Substitutions in a minibinder against a DUF2442 domain-containing protein

The target is a DUF2442 domain-containing protein from Bacillota.

Target sequence: MESNLIPDKVKEYFIKGPRKIKNIIPNDDYTLTIVFDNEEIRLYDMSNSLFGVFEVLKDIDRFKQVFIDESGNIAWDIDKNVDSTIVWNNRIDICRDSAYMDSVQKTPGV

Starting binder sequence: SELLVQAKIAVFRAYRGFHEFQTQGYMSPELRQRIIDLMAREKAIVAKFSPEDRKKFDEDGDSKRFRRRLKANGLDIDAILQ

Modelled complex:
């Protein structure tokens, strides 16, 4: 068990309570501008990680179809005519907490 | 509570492993075992929960949804840790 290898940043985040995503703005350079419930604005850069299940998002029109799913996470559906609640492999998602940790702050959260 | 925070961190770390799988397109035995170990840690922490912490954890639902997504991808955590 490597519990003492958890960064203080991660511990503080969960102690203060995880953030909720208020809005997601997709940019032309394969980044997401994410507005959180505390008005923090962060940039999540996917330009170097569009591999595996994310490869379909190299199509910028598909990338721009990002939405906040029913659980509050970042999501895309591969085929908009397929019900992702039945065909689970049709949904690409990113955990909101992971997106917060991997993003960079653009505006201080006040 | 401290236990609730520890459980959420374990699931968060397991999700980070799942994200590696999503980008790599396969799940190495090492990555698979790492996810299993983290979910086992969560289970052990949950076993120590007060009724109040257990209710908050269950209402949150993140762990249940994540386990469902793992199962859809061939990793049945509930069966493995039974």

All structures and outcomes here are computed rather than measured, with each substitution judged by how a structure prediction model scores the interface.

The first design puts leucine in place of the binder's Arg13, and predicted affinity is essentially unchanged. Both side chains rest against target Ile6 from helix 1, which suggests that this contact has no need of a charge. The starting sequence remains the parent, the best design so far and the one on which substitutions are made.

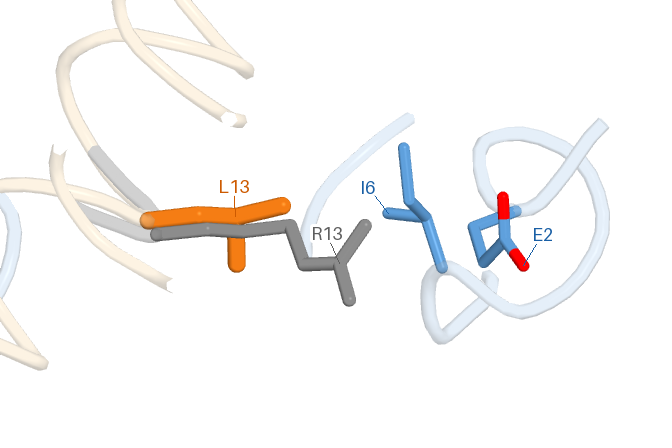
Leucine (orange) in place of binder Arg13 (gray), with target Glu2 and Ile6 in blue. In every panel, a dashed line is a polar contact in that particular model; a bond that most other predictions lack is treated as absent in the text.

Glutamate in place of Ile9, also on helix 1, scores about level with the parent and is not kept. Isoleucine lies against target Ile6, Lys11 and Phe14, whereas glutamate meets Val10. Binder Arg16 gains a hydrogen bond to target Ser3, which may offset the lost packing.

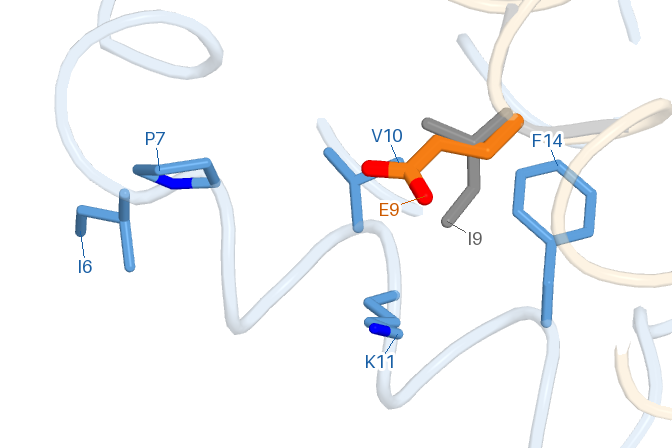
Glutamate in place of binder Ile9, with target Ile6, Val10, Lys11 and Phe14.

On helix 4, glutamine in place of Arg65 is predicted to boost binding. Either residue sits against target Ser71, but arginine also holds a positive charge close to target Arg96. The neutral amide probably relieves that repulsion while preserving the contact. This design becomes the parent.

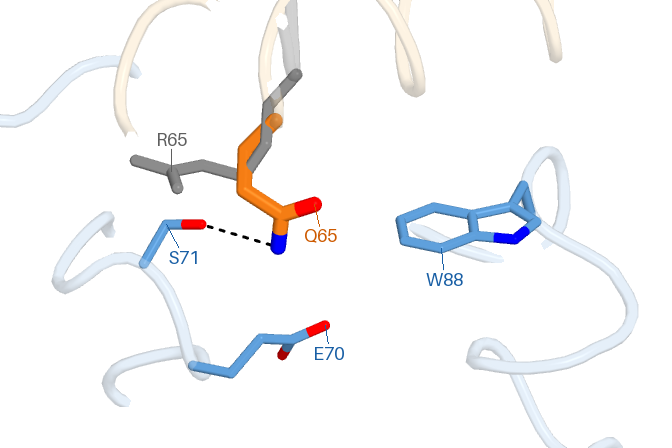
Glutamine in place of binder Arg65, with target Glu70, Ser71 and Trp88.

Leucine in place of Arg13, now alongside Gln65, makes no appreciable difference to the score. The arginine only grazes target Ser3, Asn4 and Ile6, while leucine settles against Ile6. That small hydrophobic contact seems to add little, and the parent stands.

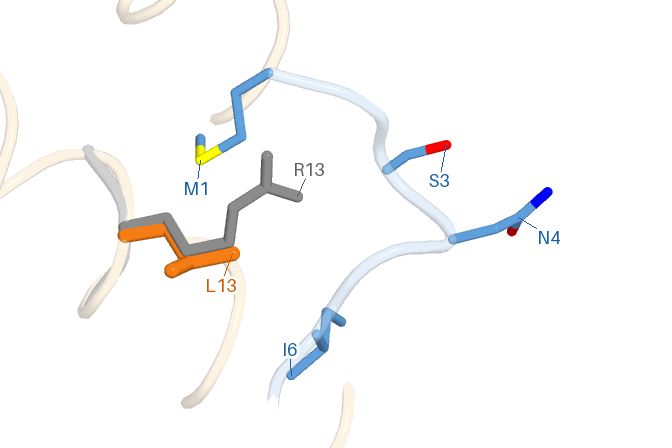
Leucine in place of binder Arg13, with target Ser3, Asn4 and Ile6.

With phenylalanine in place of Gln22 on helix 1, predicted affinity falls sharply. The backbone hydrogen bond to target Val53 survives, as does packing against Val53 and Phe54, but the ring cannot reproduce glutamine's hydrogen bond to the backbone of target Asp93. Neighboring binder Thr23 also loses its backbone pairing with target Gly52. A bulky, nonpolar group apparently disturbs this closely fitted set of hydrogen bonds, and Gln22 stays.

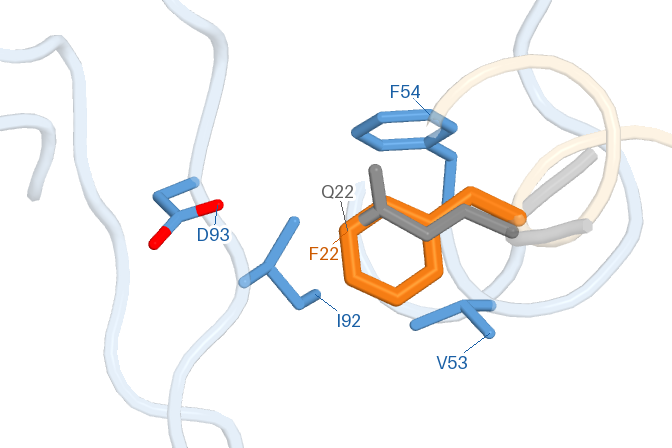
Phenylalanine in place of binder Gln22, with target Val53, Phe54 and Asp93.

The calculation disfavors threonine in place of Arg16. From helix 1, arginine reaches out to form a salt bridge with target Asp102 and a hydrogen bond with Ser98. Threonine makes neither and only brushes Ser98, so length and positive charge both seem useful here.

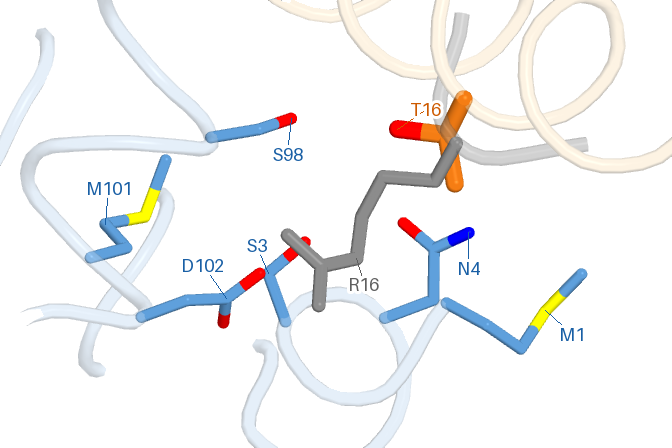
Threonine in place of binder Arg16, with target Ser98, Met101 and Asp102.

Tryptophan in place of Arg41, on helix 2, leaves predicted binding about where it was. A glancing contact with target Ser3 gives way to packing against Ile6, while binder Lys8 comes near the like charge of target Arg96. These effects may cancel, or both may be minor. The substitution is not carried forward.

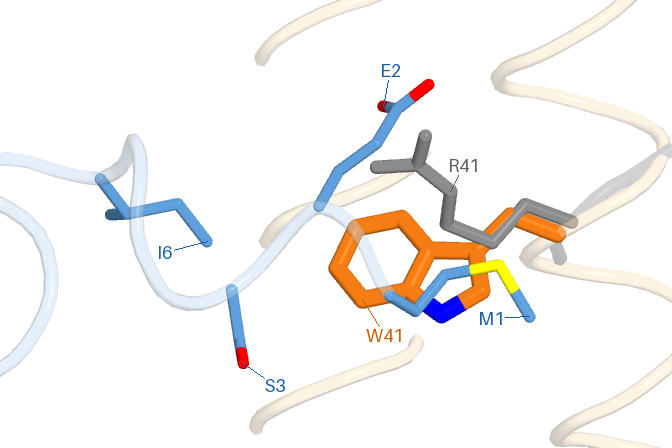
Tryptophan in place of binder Arg41, with target Ser3 and Ile6.

A design with tryptophan in place of Tyr15, on helix 1, is superior by the score. Tyrosine hydrogen-bonds to target Asp93 and touches Cys95, whereas the broader indole lies against both. Binder Gln22 gains another hydrogen bond to Asp93, and binder Arg69 no longer sits close to the positive charge of target Arg91, although binder Arg16 loses its bond to target Ser98. The benefit may come from this rearrangement as much as from the ring itself. Trp15 joins Gln65 in the parent.

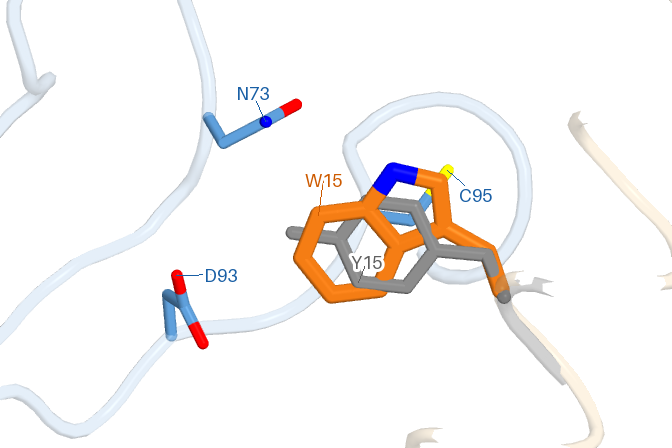
Tryptophan in place of binder Tyr15, with target Asn73, Asp93 and Cys95.

Alanine in place of Arg69, on helix 4, is predicted to diminish binding. Arginine forms a salt bridge with target Asp93 and hydrogen bonds to the backbone of Trp88 and Arg91, while alanine scarcely reaches Asp93. Binder Gln22 also loses its newly gained bond to that aspartate. Hydrogen bonds that form elsewhere apparently cannot make up for this polar anchor.

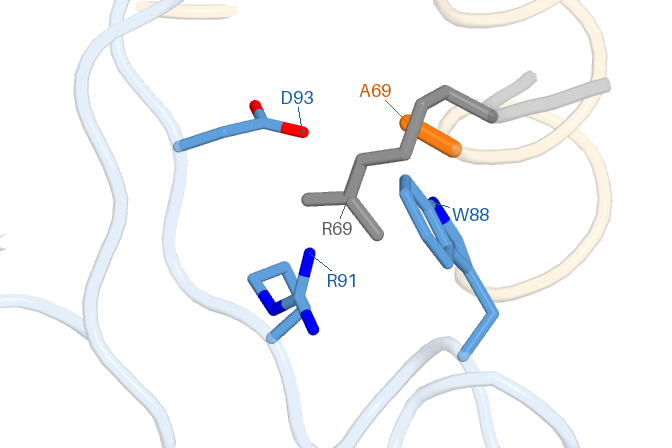
Alanine in place of binder Arg69, with target Trp88, Arg91 and Asp93.

Predicted affinity falls with methionine in place of Phe18 on helix 1. The phenylalanine only skims target Asp93, and methionine has no consistent target contact. Elsewhere, binder Asp60 gains a salt bridge to target Arg96, and binder Asp62 approaches the like charge of target Asp97. These mixed changes do not clearly explain the result.

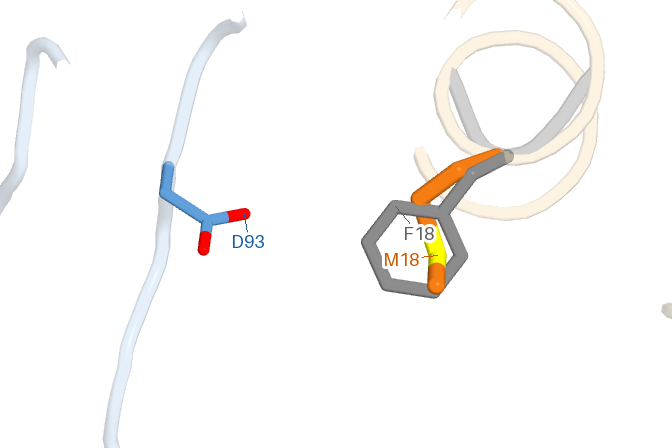
Methionine in place of binder Phe18, with target Asp93.

Methionine in place of Phe12 is inferior to the parent by the score. This helix 1 ring nestles among target Val10, Phe14, Asp97, Ser98 and Met101, and methionine retains all but Val10. Among other shifts, the salt bridge to target Arg96 passes from binder Asp62 to Asp60. A flat, rigid ring probably fills the site better than a flexible chain.

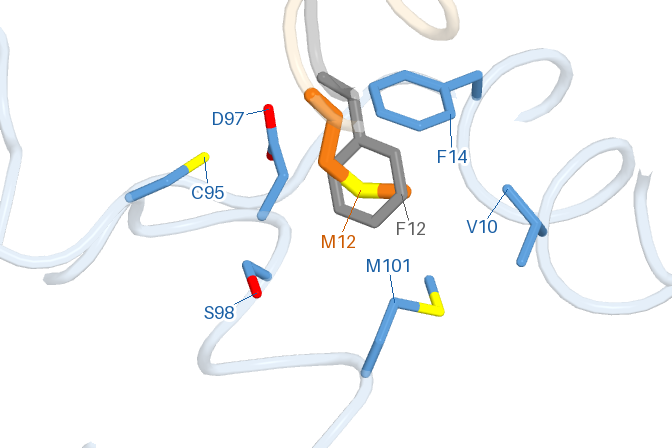
Methionine in place of binder Phe12, with target Val10, Phe14, Asp97, Ser98 and Met101.

Further along helix 1, threonine in place of His19 is disfavored by the calculation. Histidine leans on target Phe54, which the shorter threonine hardly reaches. Binder Trp15 and Gln22 also lose their contacts with target Asp93, so the histidine may help to seat its neighbors as well.

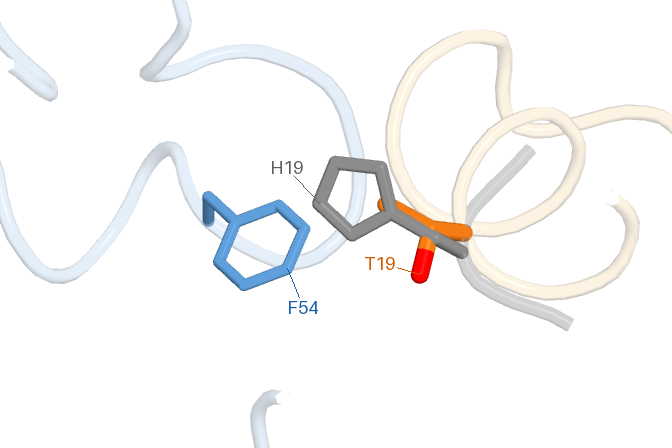
Threonine in place of binder His19, with target Phe54.

Tyrosine in place of Arg69 lowers predicted affinity. The ring lies against target Trp88, Arg91 and Asp93 and hydrogen-bonds to Asp93, but arginine's salt bridge and bonds to the target backbone are gone. Binder Trp15 and Gln22 lose hold of Asp93 too. Taken with the alanine result, this suggests that bulk cannot stand in for arginine's charge and multiple hydrogen bond donors.

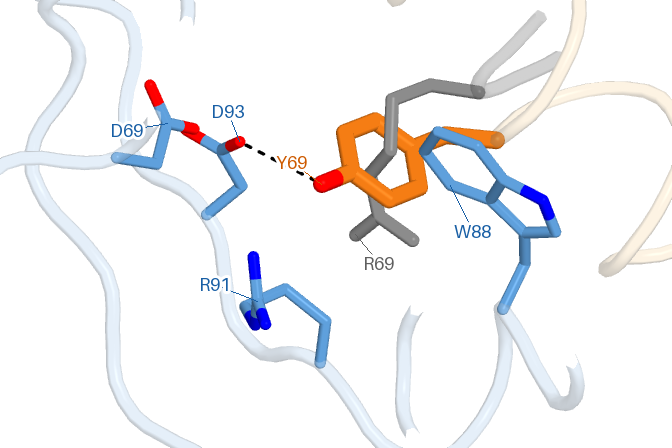
Tyrosine in place of binder Arg69, with target Trp88, Arg91 and Asp93.

The parent, still carrying only Trp15 and Gln65 as changes, next receives glutamine in place of Lys8, leucine in place of Arg13, glutamine in place of Asp62 and isoleucine in place of Phe66. Predicted affinity rises, and all four pass into the new parent. On helix 1, Gln8 keeps contact with target Phe14 and adds Pro18, while Leu13 firms up the contact with target Ile6.

On helix 4, Gln62 trades the aspartate's salt bridge with target Arg96 for packing against that residue and hydrogen bonds to target Asn73 and the Ser71 backbone. Binder Asp60, on helix 3, takes over the salt bridge and adds a backbone hydrogen bond to Arg96, and binder Gln65 bonds to target Ser71. Neither residue at binder position 66 has a lasting target contact. The richer polar network is a plausible cause, but no single substitution can take the credit, and Leu13 alone was neutral in earlier parents.

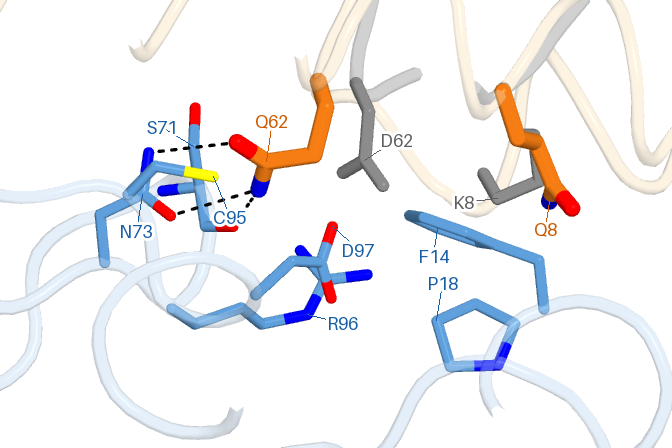
Glutamines in place of binder Asp62 and Lys8, with target Phe14, Pro18, Ser71, Asn73 and Arg96.

Another design combines alanine in place of Trp15, phenylalanine in place of Leu38, leucine in place of Arg41 and lysine in place of Arg68. It scores about the same as the parent, which is retained. Ala15 still touches target Cys95 but not Asp93, and Lys68 keeps the salt bridge to target Glu70 while losing contact with Trp88. Neither new helix 2 residue, Phe38 or Leu41, steadily engages the target. New hydrogen bonds, from binder Arg16 to target Ser98 and binder Gln65 to target Asp69, may compensate for the lost packing. In this combination, a large ring at position 15 appears dispensable.

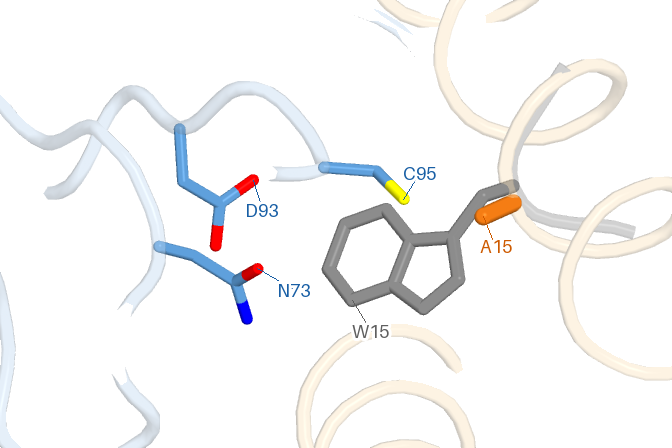
Alanine in place of binder Trp15, with target Asn73, Asp93 and Cys95.

Methionines in place of Phe12 and Gln22, together with histidine in place of Gln65 and alanine in place of Arg69, are predicted to diminish binding. Met12 misses target Val10, Met22 lacks the hydrogen bond to the target's Asp93 backbone, and Ala69 gives up arginine's salt bridge and hydrogen bonds. His65 adds a hydrogen bond to target Asp93 and contact with Trp88, seemingly too little to compensate. Met12 and Ala69 were each disfavored alone and likely contribute, but the effects of the other two cannot be separated.

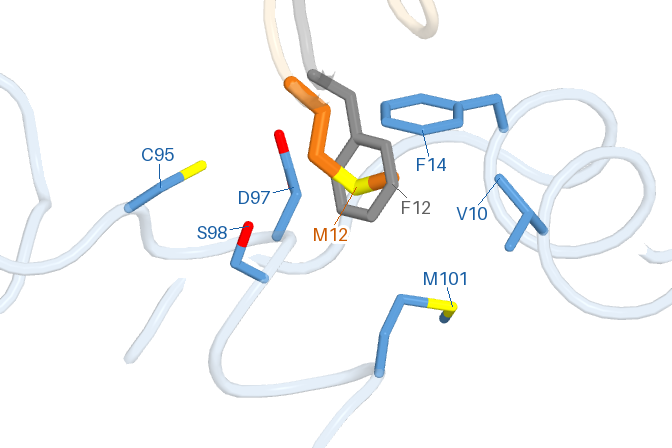
Methionine in place of binder Phe12, with target Val10, Phe14, Ser98 and Met101.

The best design overall carries Gln8, Leu13, Trp15, Gln62, Gln65 and Ile66. It is far superior to the starting binder by the score, and its interface is predicted with confidence.

Its sequence: SELLVQAQIAVFLAWRGFHEFQTQGYMSPELRQRIIDLMAREKAIVAKFSPEDRKKFDEDGQSKQIRRRLKANGLDIDAILQ

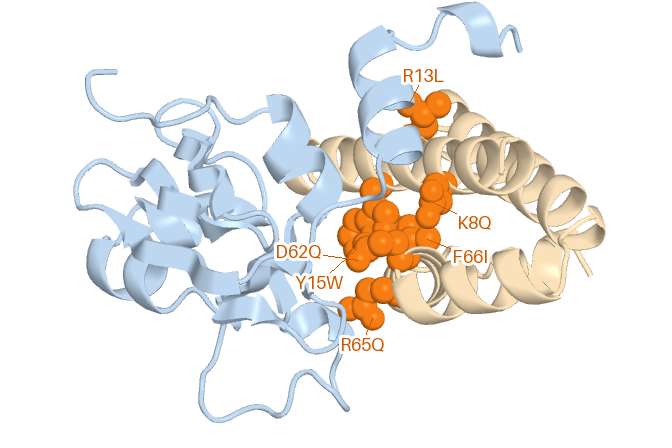
The whole final complex, with the target in pale blue, the binder in pale orange and the side chains that differ from the start as orange spheres.

The predictions favor a binder that engages this target mainly through helices 1 and 4. On helix 1 they prefer rings at two sites: Phe12 in the patch around target Val10, Phe14 and Met101, and His19 against target Phe54. They also favor a long, positive Arg16 reaching target Asp102, and a polar Gln22 that bonds to the backbone at target Asp93 while it and binder Thr23 pair with the backbone of target Val53 and Gly52. Tryptophan outscores tyrosine at binder position 15, although alanine is tolerated in one combination. Binder Phe18 is worth keeping despite its slight contact, whereas positions 9, 13 and 41 are indifferent to the single substitutions tried.

On helix 4, the calculation favors Arg69 as an anchor to target Asp93 and the nearby backbone, and neutral glutamine over arginine at position 65, near target Arg96. Glutamines at binder positions 8 and 62 are supported only as part of a group. The changes to avoid, by these predictions, are a positive charge at position 65, smaller or more flexible side chains at 12, 16, 18 and 19, an uncharged replacement for Arg69 and, most of all, a bulky nonpolar ring at position 22.